Nanobody substitutions against the RNA-binding protein KhpA

The target is the RNA-binding protein KhpA from Actinomycetota, and the binder is a nanobody.

Target sequence: MAEAPAGEADGGQGLVAATLTYIAKALVEHPDDVEVSTSPGDGATTVFRLQVNNEDMGRVIGRHGRTARAIRQVTRAAAAKAGVSVYIEIVG

Starting nanobody, the first template: EVQLVESGGGLVQAGGSLRLSCVASGISIRFISMAWYRQPPGNERDWVATITSIGEFYADSVKGRFTVSRDNAKNTLYLQMNSLEPEDTATYYCWDMNKDIWGQGTLVTVSS

Computed backbone of the complex, before any changes:
């Protein structure tokens, strides 16, 4: 049973993680604090956890949730292309 | 089908406390990320607090004064607001971050 190296997403999850990472680093004041991790969700869903500096939480979520909505929409498009069911969680 | 209903708003004097509730129906709030936002009069909706599967996070302006929590048995999200200031006057909304669903809001007025 081959296992991927630590911190590396496999197959379709890699596209989703790269998309989240790229977008988040472009939006925040602390790009070195941006990390994306995954964990199993309910059923076939994978939880993608975007960690940012707490000072950047408001920036990533955005006013009226608009930035988070855009991140989710782009990420879900990548997930659909890759055949991955996703749940996105933003943490500080 | 999914609905979020806020309640618990009202008029309170500066220094006072208030607990807001957000009752969810059509989804279980267990293990999902939810947020509180507020819209001061004449301003846009700003982030207040988020509860996630691994913790709670707060805007700097409310940190130490507000606490977000949930009761899974009642499918209800709470915002405990202490040491209220006139600047906390706003309509407060709960938000399901992944389904992009908002409640109707509950008005909090903090008088000096």
């Amino acid at each position: 049973m081959a296992e991927a190296p630590a911190g590396e997403a496999d197959g379709g999850q890699g596209l989703v993680a790269a998309t989240l990472t790229y977008i988040a680093k472009a939006l925040v004041e602390h790009p070195d604090d941006v990390e994306v991790s995954t964990s199993p969700g309910d059923g076939a869903t994978t939880v993608f956890r975007l960690q940012v500096n707490n000072e950047d939480m408001g920036r990533v979520i955005g006013r009226h949730g608009r930035t988070a909505r855009a991140i989710r929409q782009v990420t879900r498009a990548a997930a659909a292309k890759a055949g991955v069911s996703v749940y996105i969680e933003i943490v500080g | 089908e999914v609905q979020l209903v806020e309640s618990g708003g009202g008029l309170v004097q500066a220094g006072g406390s208030l607990r807001l509730s957000c009752v969810a129906s059509g989804i279980s709030i267990r293990f999902i990320s939810m947020a509180w936002y507020r819209q001061p009069p004449g301003n846009e909706r700003d982030w207040v607090a988020t509860i996630t599967s691994i913790g709670e996070f707060y805007a700097d302006s409310v940190k130490g004064r507000f606490t977000v929590s949930r009761d899974n048995a009642k499918n209800t999200l709470y915002l405990q607001m202490n040491s209220l200031e006139p600047e906390d006057t706003a309509t407060y909304y709960c938000w399901d971050m992944n389904k992009d669903i908002w409640g109707q809001g509950t008005l909090v007025t903090v008088s000096s």

Every structure and every effect on binding below is computed, judged from how a structure prediction model scored the interface, and none of it has been measured. Residues are numbered sequentially along each chain, not by an antibody scheme.

The first variant, Phe57Leu + Tyr58Leu, is predicted to weaken binding by a large margin, so the template stays as it was. Both positions are in CDR2. In the template, Phe57 packs against target Val91 and Gly92, while the backbone of Tyr58 hydrogen-bonds to target Asn54. The variant has no reliable predicted placement, so its contacts cannot be compared. Losing the flat aromatic surface at 57 may contribute, but the pair does not separate the two positions.

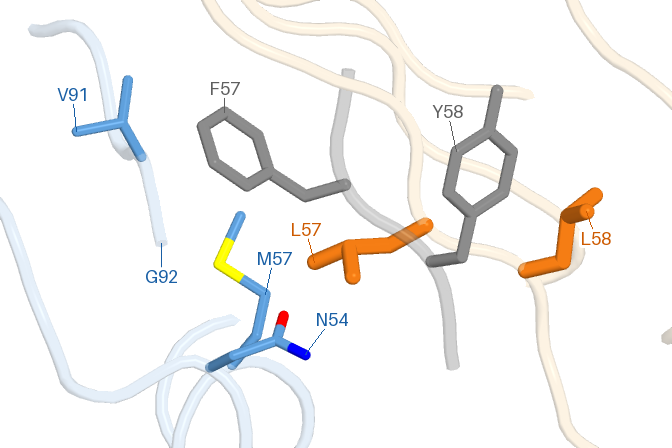
Close-up of Phe57Leu + Tyr58Leu, old side chains gray and new ones orange, with target Asn54, Met57, Val91 and Gly92 in blue. Dashes in these pictures mark polar contacts in a single prediction; only those that persist from model to model count as bonds in the text.

Ile32Leu + Tyr58Thr is predicted to strengthen binding, a plain gain, and becomes the new template. In CDR1, Leu32 still packs against target Tyr87, as Ile32 did. In CDR2, Thr58 keeps the backbone hydrogen bond to target Asn54. Elsewhere, Thr52 no longer packs against target Glu89, nor Trp95 against target Ile61. The listed contacts therefore do not explain the gain.

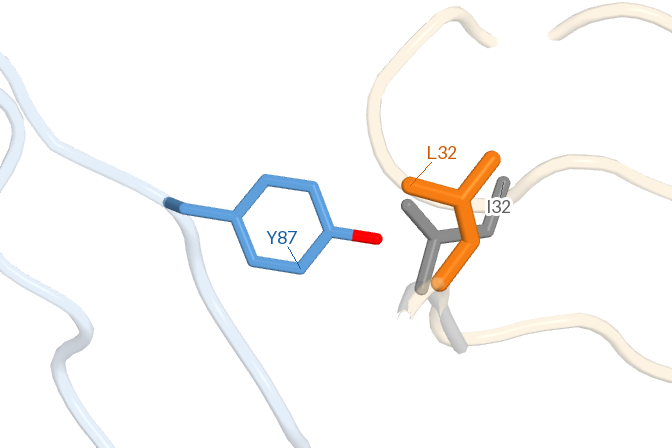
Close-up of Ile32Leu beside target Tyr87.

Ser53Asn + Phe57Ile brings a large predicted loss, and the template is kept. Ser53, in CDR2, hydrogen-bonds to target Arg49 and Glu89, and its backbone also bonds to Glu89. Phe57 now packs against target Met57 as well as Val91 and Gly92. The variant's pose is too uncertain to show what replaces these contacts. Asn is bulkier than Ser and Ile lacks an aromatic ring; either change could be responsible.

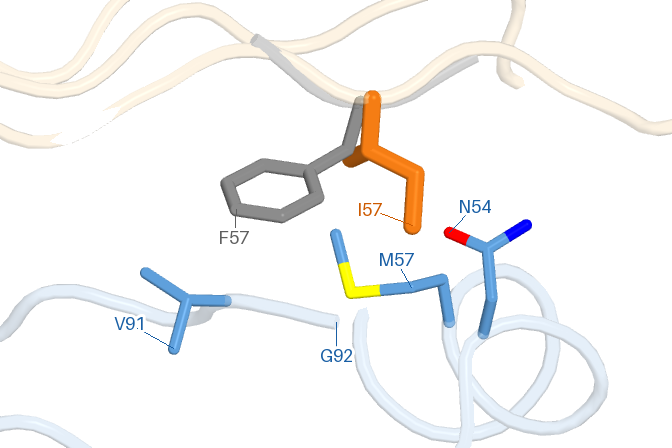
Close-up of Phe57Ile, laid onto the earlier design's pose, with target Asn54, Met57, Val91 and Gly92.

Thr50Phe + Asp100Gln is predicted to be severely damaging and is not carried forward. Thr50, in CDR2, makes only slight contact with target Met57, Ile61 and Ile90. Asp100, in CDR3, forms salt bridges with target Arg69 and Arg72 and packs against both. Gln is uncharged and cannot form those salt bridges, a likely part of the loss, though the much larger Phe50 may matter too. No dependable pose is available to decide between them.

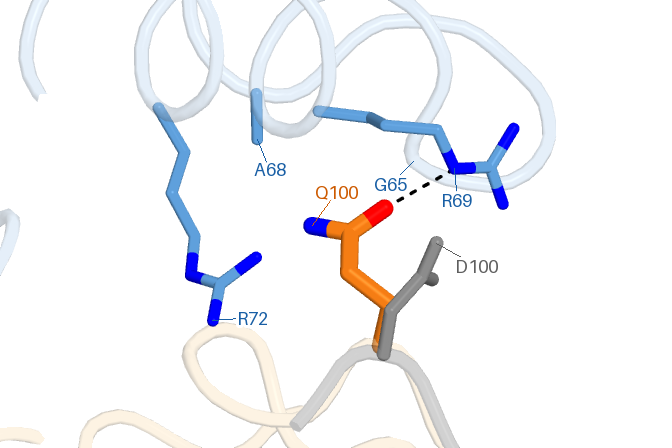
Close-up of Asp100Gln with target Gly65, Ala68, Arg69 and Arg72.

Ser53Thr + Asn98Leu is predicted to destabilize the complex, a plain loss, so the template does not change. Thr53 keeps the hydrogen bonds of Ser53 and adds packing against target Glu89. At 98, in CDR3, Asn hydrogen-bonds to target Arg76 and to the backbone of target Ile88, its own backbone bonds to Arg76, and it packs against target Tyr87 and Ile88. Leu98 retains only the packing on Tyr87. Its nonpolar side chain cannot hydrogen-bond, which probably accounts for some of the loss.

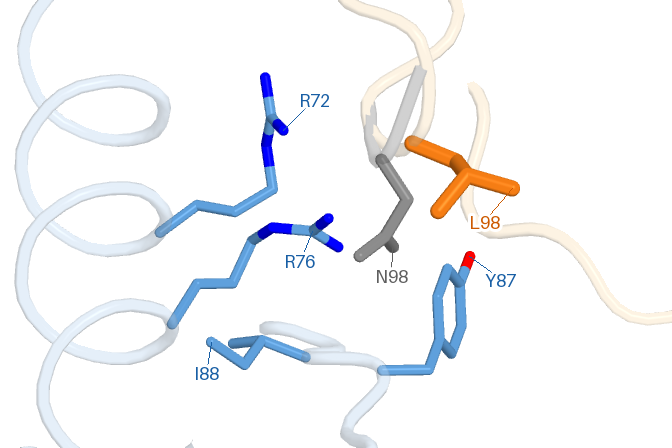
Close-up of Asn98Leu with target Arg72, Arg76, Tyr87 and Ile88.

Phe31Tyr + Ile54Leu is predicted to weaken binding, again a plain loss, and the template stands. Phe31, in CDR1, grazes target Tyr87 and Glu89; Tyr31 does the same and also comes near target Asp42. In CDR2, Ile54 packs against target Arg49 and Val91, whereas Leu54 reaches only Arg49. The lost packing on Val91 is a plausible cause, but Phe31Tyr cannot be excluded.

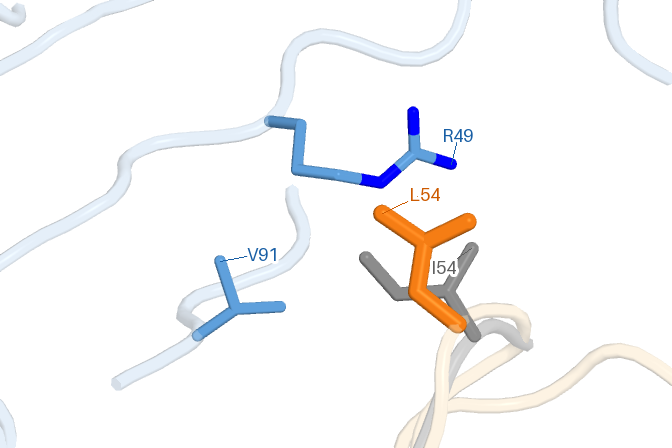
Close-up of Ile54Leu with target Arg49 and Val91.

Ser33Trp + Phe57Tyr is predicted to be advantageous, a plain gain, and replaces the template. Ser33, in CDR1, hydrogen-bonds to target Glu89, and its backbone bonds to target Tyr87. Trp33 keeps the backbone bond, packs against target Ile61, Glu89 and Ile90, and hydrogen-bonds to the backbone of Ile90. Tyr57 keeps all the packing of Phe57 and adds a hydrogen bond to the backbone of target Gly92. These contacts outnumber those given up: the Ser33 bond to Glu89, Trp47 packing on target Met57, and the Asp100 salt bridge with target Arg72. Larger aromatic side chains that can also hydrogen-bond seem to suit this surface, but the share of each substitution is unknown.

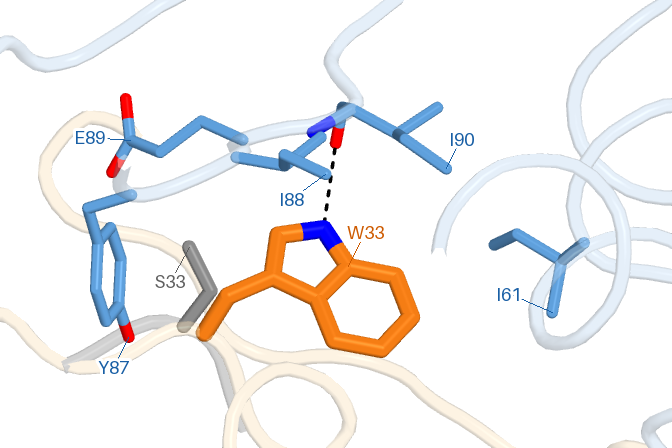
Close-up of Ser33Trp with target Ile61, Tyr87, Ile88, Glu89 and Ile90.

Tyr57Met + Asn98Glu carries a large predicted loss, leaving the template in place. Tyr57 packs against target Met57, Val91 and Gly92 and bonds to the Gly92 backbone. Asn98 packs against target Tyr87 and Ile88 and bonds to the Ile88 backbone, while its own backbone now bonds to target Arg72. Met lacks the ring and hydroxyl of Tyr, and Glu brings a negative charge. Either could hurt, and the variant's pose is too unsure to tell.

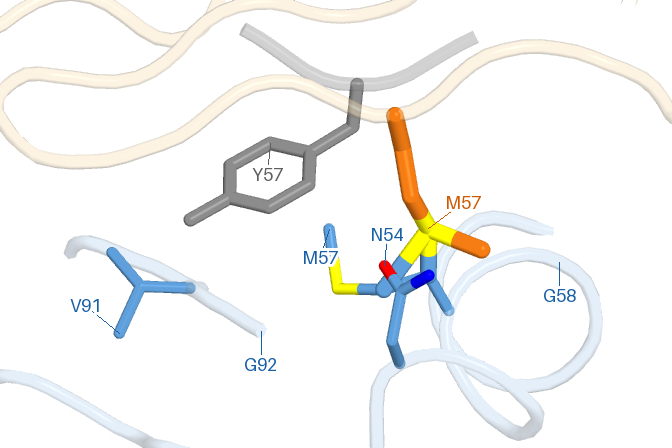
Close-up of Tyr57Met with target Asn54, Met57, Gly58, Val91 and Gly92.

Thr52Trp + Tyr57Ser is predicted to destabilize the complex strongly, and the template is retained. Thr52, in CDR2, packs against target Val91. Trp is far larger, while Ser57 is too small to replace the broad packing of Tyr57. The two changes pull in opposite directions on size, and their effects cannot be separated.

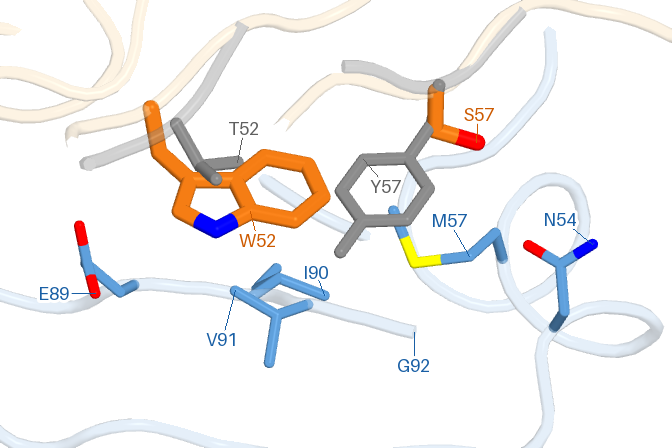
Close-up of Thr52Trp + Tyr57Ser, laid onto the earlier design's pose, with target Asn54, Met57, Glu89, Ile90, Val91 and Gly92.

Leu32Val + Asn98Asp is predicted to be highly damaging and is dropped. Val32 is a smaller nonpolar side chain than the Leu that packs against target Tyr87. Asp98 is close to Asn in size but negatively charged, so charge may be what fails beside the Ile88 backbone. Without a trustworthy pose, that remains a guess.

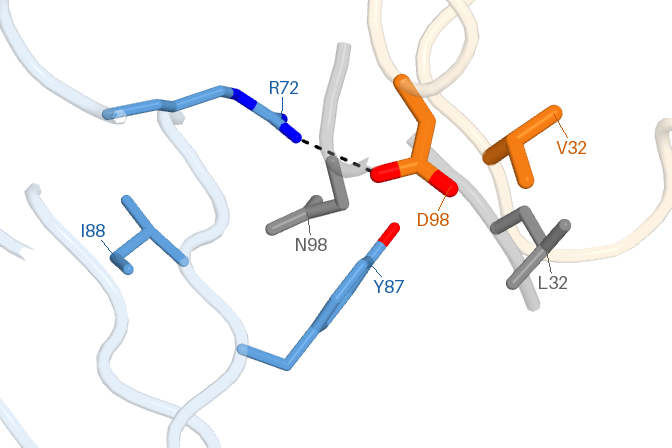
Close-up of Asn98Asp + Leu32Val with target Arg72, Tyr87 and Ile88.

Trp95Tyr + Asn98Trp gives a large predicted loss, so the template persists. Trp95, in CDR3, packs against target Ala68, and Tyr offers a smaller aromatic surface. Trp98 is much bulkier than Asn and may not fit where Asn98 meets target Tyr87 and Ile88. The model settles on no clear arrangement for the pair.

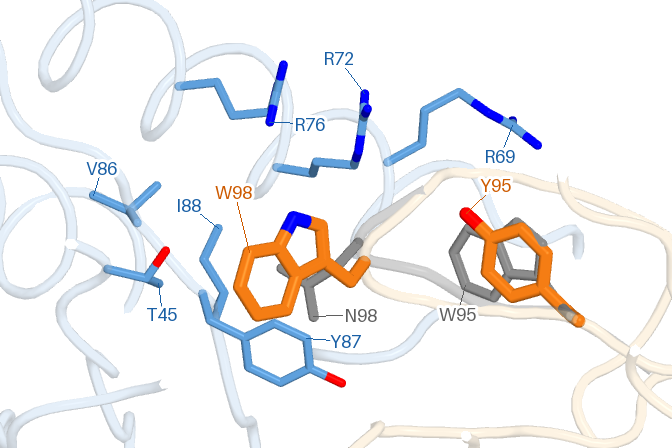
Close-up of Asn98Trp + Trp95Tyr, laid onto the earlier design's pose, with target Thr45, Arg69, Arg72, Arg76, Val86, Tyr87 and Ile88.

Ser53Thr + Asp100Glu is predicted to weaken binding greatly, and the template holds. Asp100 makes a salt bridge with target Arg69 and packs against target Arg72. Glu keeps the negative charge but is longer, so if it is the cause, charge alone is not enough here. Ser53Thr kept its contacts in an earlier variant, which does not clear it in this one.

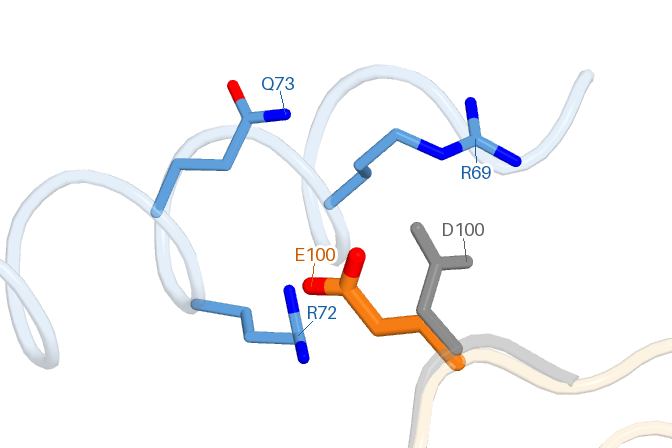
Close-up of Asp100Glu, laid onto the earlier design's pose, with target Arg69, Arg72 and Gln73.

Met97Leu + Asn98Leu is another large predicted loss, and the template is unaltered. Met97, in CDR3, packs against target Ala68, Ile88 and Ile90, and its backbone bonds to target Arg72. Leu97 is also nonpolar, so the more obvious chemical change is at 98, where the side-chain hydrogen bond to the Ile88 backbone becomes impossible.

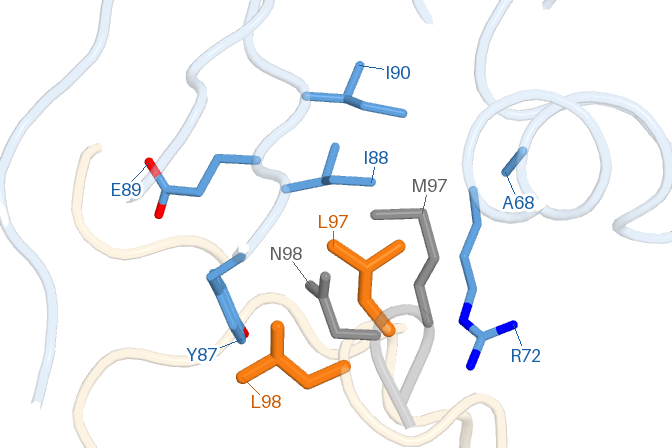
Close-up of Met97Leu + Asn98Leu, laid onto the earlier design's pose, with target Ala68, Arg72, Tyr87, Ile88, Glu89 and Ile90.

Ile54Leu + Tyr57Leu is predicted to be severely damaging, and the template goes forward unchanged. Ile54 packs against target Arg49 and Val91, next to the surface covered by Tyr57. Leu57 has neither an aromatic ring nor a hydroxyl, a likely handicap, but Ile54Leu also featured in an earlier loss.

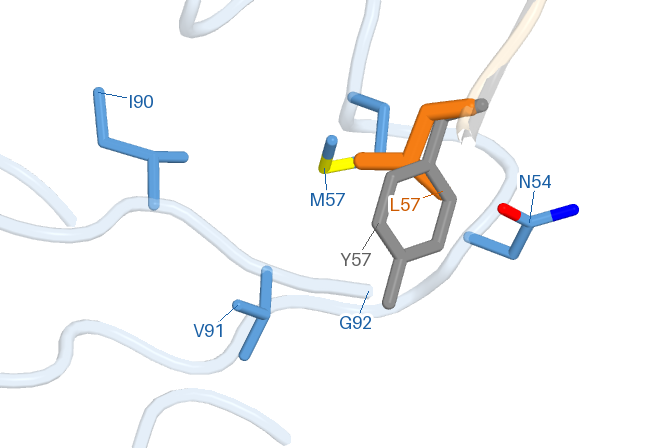
Close-up of Tyr57Leu, laid onto the earlier design's pose, with target Asn54, Met57, Ile90, Val91 and Gly92.

Leu32Phe + Tyr57Asn is predicted to destabilize the complex by a wide margin, and the template is not replaced. Here the contacts can be read. Phe32 only skims target Tyr87 and Glu89, where Leu32 packed properly on Tyr87. Asn57 keeps the hydrogen bond to the Gly92 backbone but loses all the packing of Tyr57, though Trp47 regains packing on target Met57. Lost nonpolar contact at both positions is the probable reason.

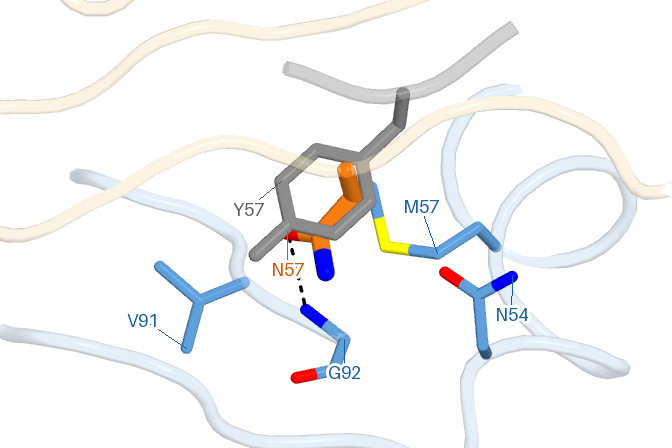
Close-up of Tyr57Asn with target Asn54, Met57, Val91 and Gly92.

Ser53Asn + Tyr57Lys leads to a large predicted loss, so the template survives. Lys57 exchanges an aromatic ring for a flexible, positively charged chain, a poor match for a site where Tyr57 packs on Met57 and Val91. Asn53 may add to the problem, and no firm pose separates them.

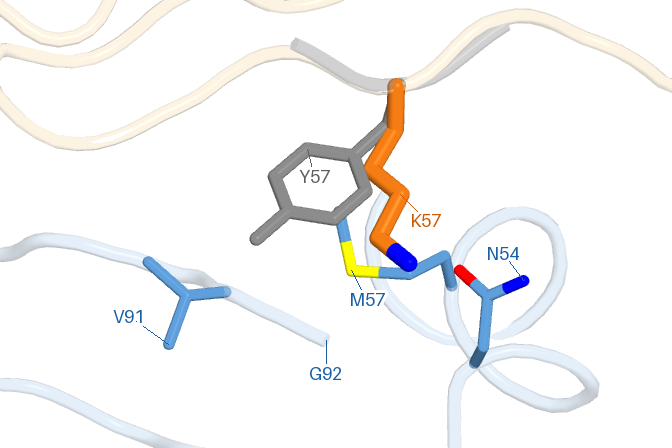
Close-up of Tyr57Lys, laid onto the earlier design's pose, with target Asn54, Met57, Val91 and Gly92.

Met97Lys + Asn98Leu is predicted to be strongly damaging and is set aside. Lys97 would put a positive charge where Met97 packs against nonpolar target residues and lies near target Arg72, so both burial and repulsion could count against it. Asn98Leu is present too, so the loss cannot be assigned to Lys97.

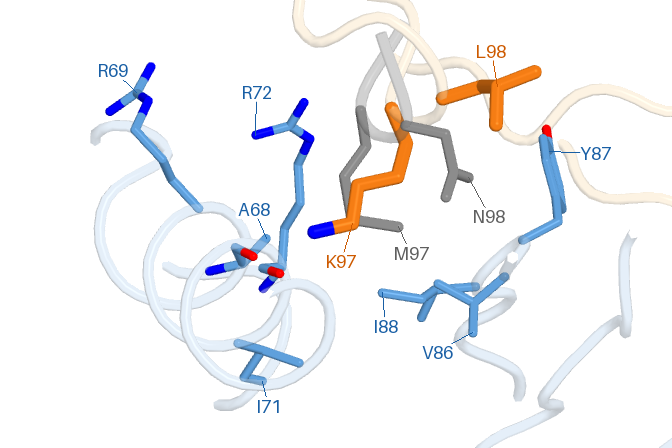
Close-up of Met97Lys + Asn98Leu, laid onto the earlier design's pose, with target Ala68, Arg69, Ile71, Arg72, Val86, Tyr87 and Ile88.

Thr52Arg + Asn98Trp is predicted to reduce binding sharply, and the template remains. Arg52 is long and charged where the small Thr52 packs on target Val91, and Trp98 again replaces a compact polar residue with a bulky one. Size is a reasonable suspect at both positions, with no reliable pose to test it.

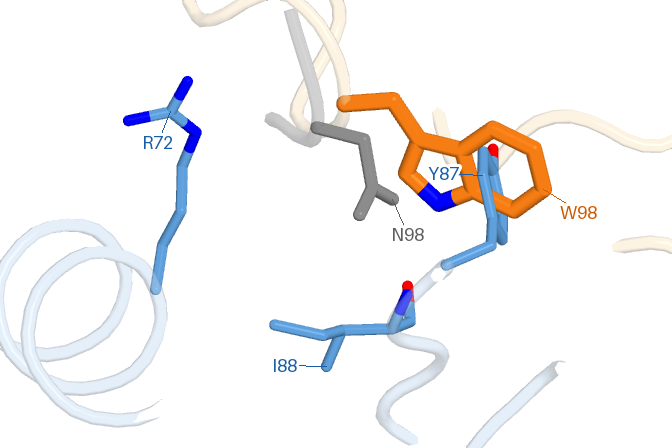
Close-up of Asn98Trp, laid onto the earlier design's pose, with target Arg72, Tyr87 and Ile88.

Ile54Phe + Tyr57Asn is predicted to weaken binding heavily, and the template is kept. Phe54 still packs against target Arg49 and Val91. Asn57 keeps packing on target Met57 and the bond to the Gly92 backbone, and gains a hydrogen bond to target Asn54, but no longer packs on Val91 or Gly92. Farther away, Trp33 loses its bond to the Ile90 backbone, Met97 its packing on Ile90, and Asn98 its backbone bond to Arg72, while Asp100 regains a salt bridge with Arg72. The loss of aromatic packing at 57 fits the result, though the contacts alone do not account for its size.

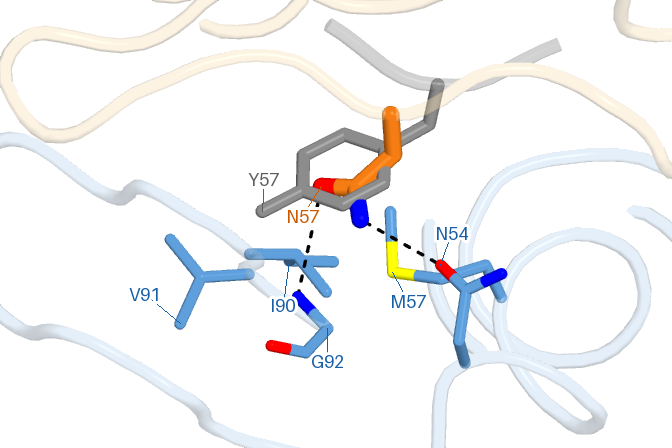
Close-up of Tyr57Asn with target Asn54, Met57, Ile90, Val91 and Gly92.

The best design overall is the template formed by Ser33Trp + Phe57Tyr on top of Ile32Leu + Tyr58Thr. It is predicted to bind far better than the starting nanobody, with moderate confidence in its modelled interface.

Final nanobody: EVQLVESGGGLVQAGGSLRLSCVASGISIRFLWMAWYRQPPGNERDWVATITSIGEYTADSVKGRFTVSRDNAKNTLYLQMNSLEPEDTATYYCWDMNKDIWGQGTLVTVSS

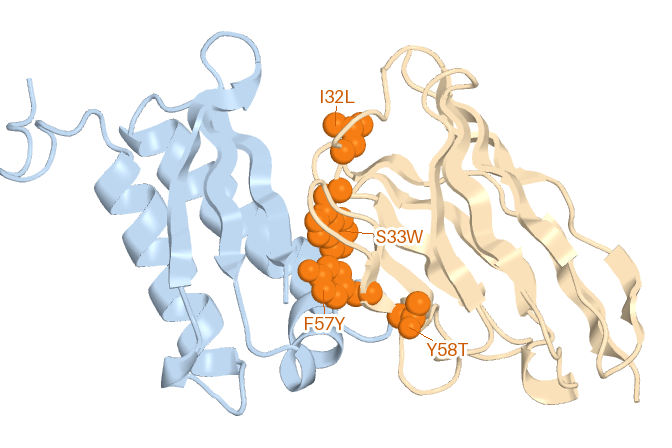
The whole final complex, target pale blue and binder pale orange, with the side chains that differ from the start as orange spheres.

The predictions favor a binder that covers the target's nonpolar strand, Ile88 to Val91, while hydrogen-bonding to its backbone. Position 57 appears to want an aromatic side chain, ideally Tyr: every variant that removed the ring scored much worse, though always with a second substitution. Trp33 is the favored choice at 33, but was tried only alongside Tyr57. Position 98 favors Asn, compact and able to hydrogen-bond; Leu, Trp, Asp and Glu all appear in losing variants.

Nearby positions look sensitive to size and shape. The predictions favor Leu at 32, Thr at 52, Ser at 53, Ile at 54, Trp at 95 and Met at 97, yet no substitution there was tested alone. At the target's basic patch, Asp100 faces Arg69 and Arg72, and neither Gln nor Glu appears in a successful variant. Framework residues Glu44 and Asp46 also pair with target arginines, Arg66 and Arg63, but were never varied. The changes to avoid first are losing the ring at 57, replacing Asn98, and altering the acid at 100.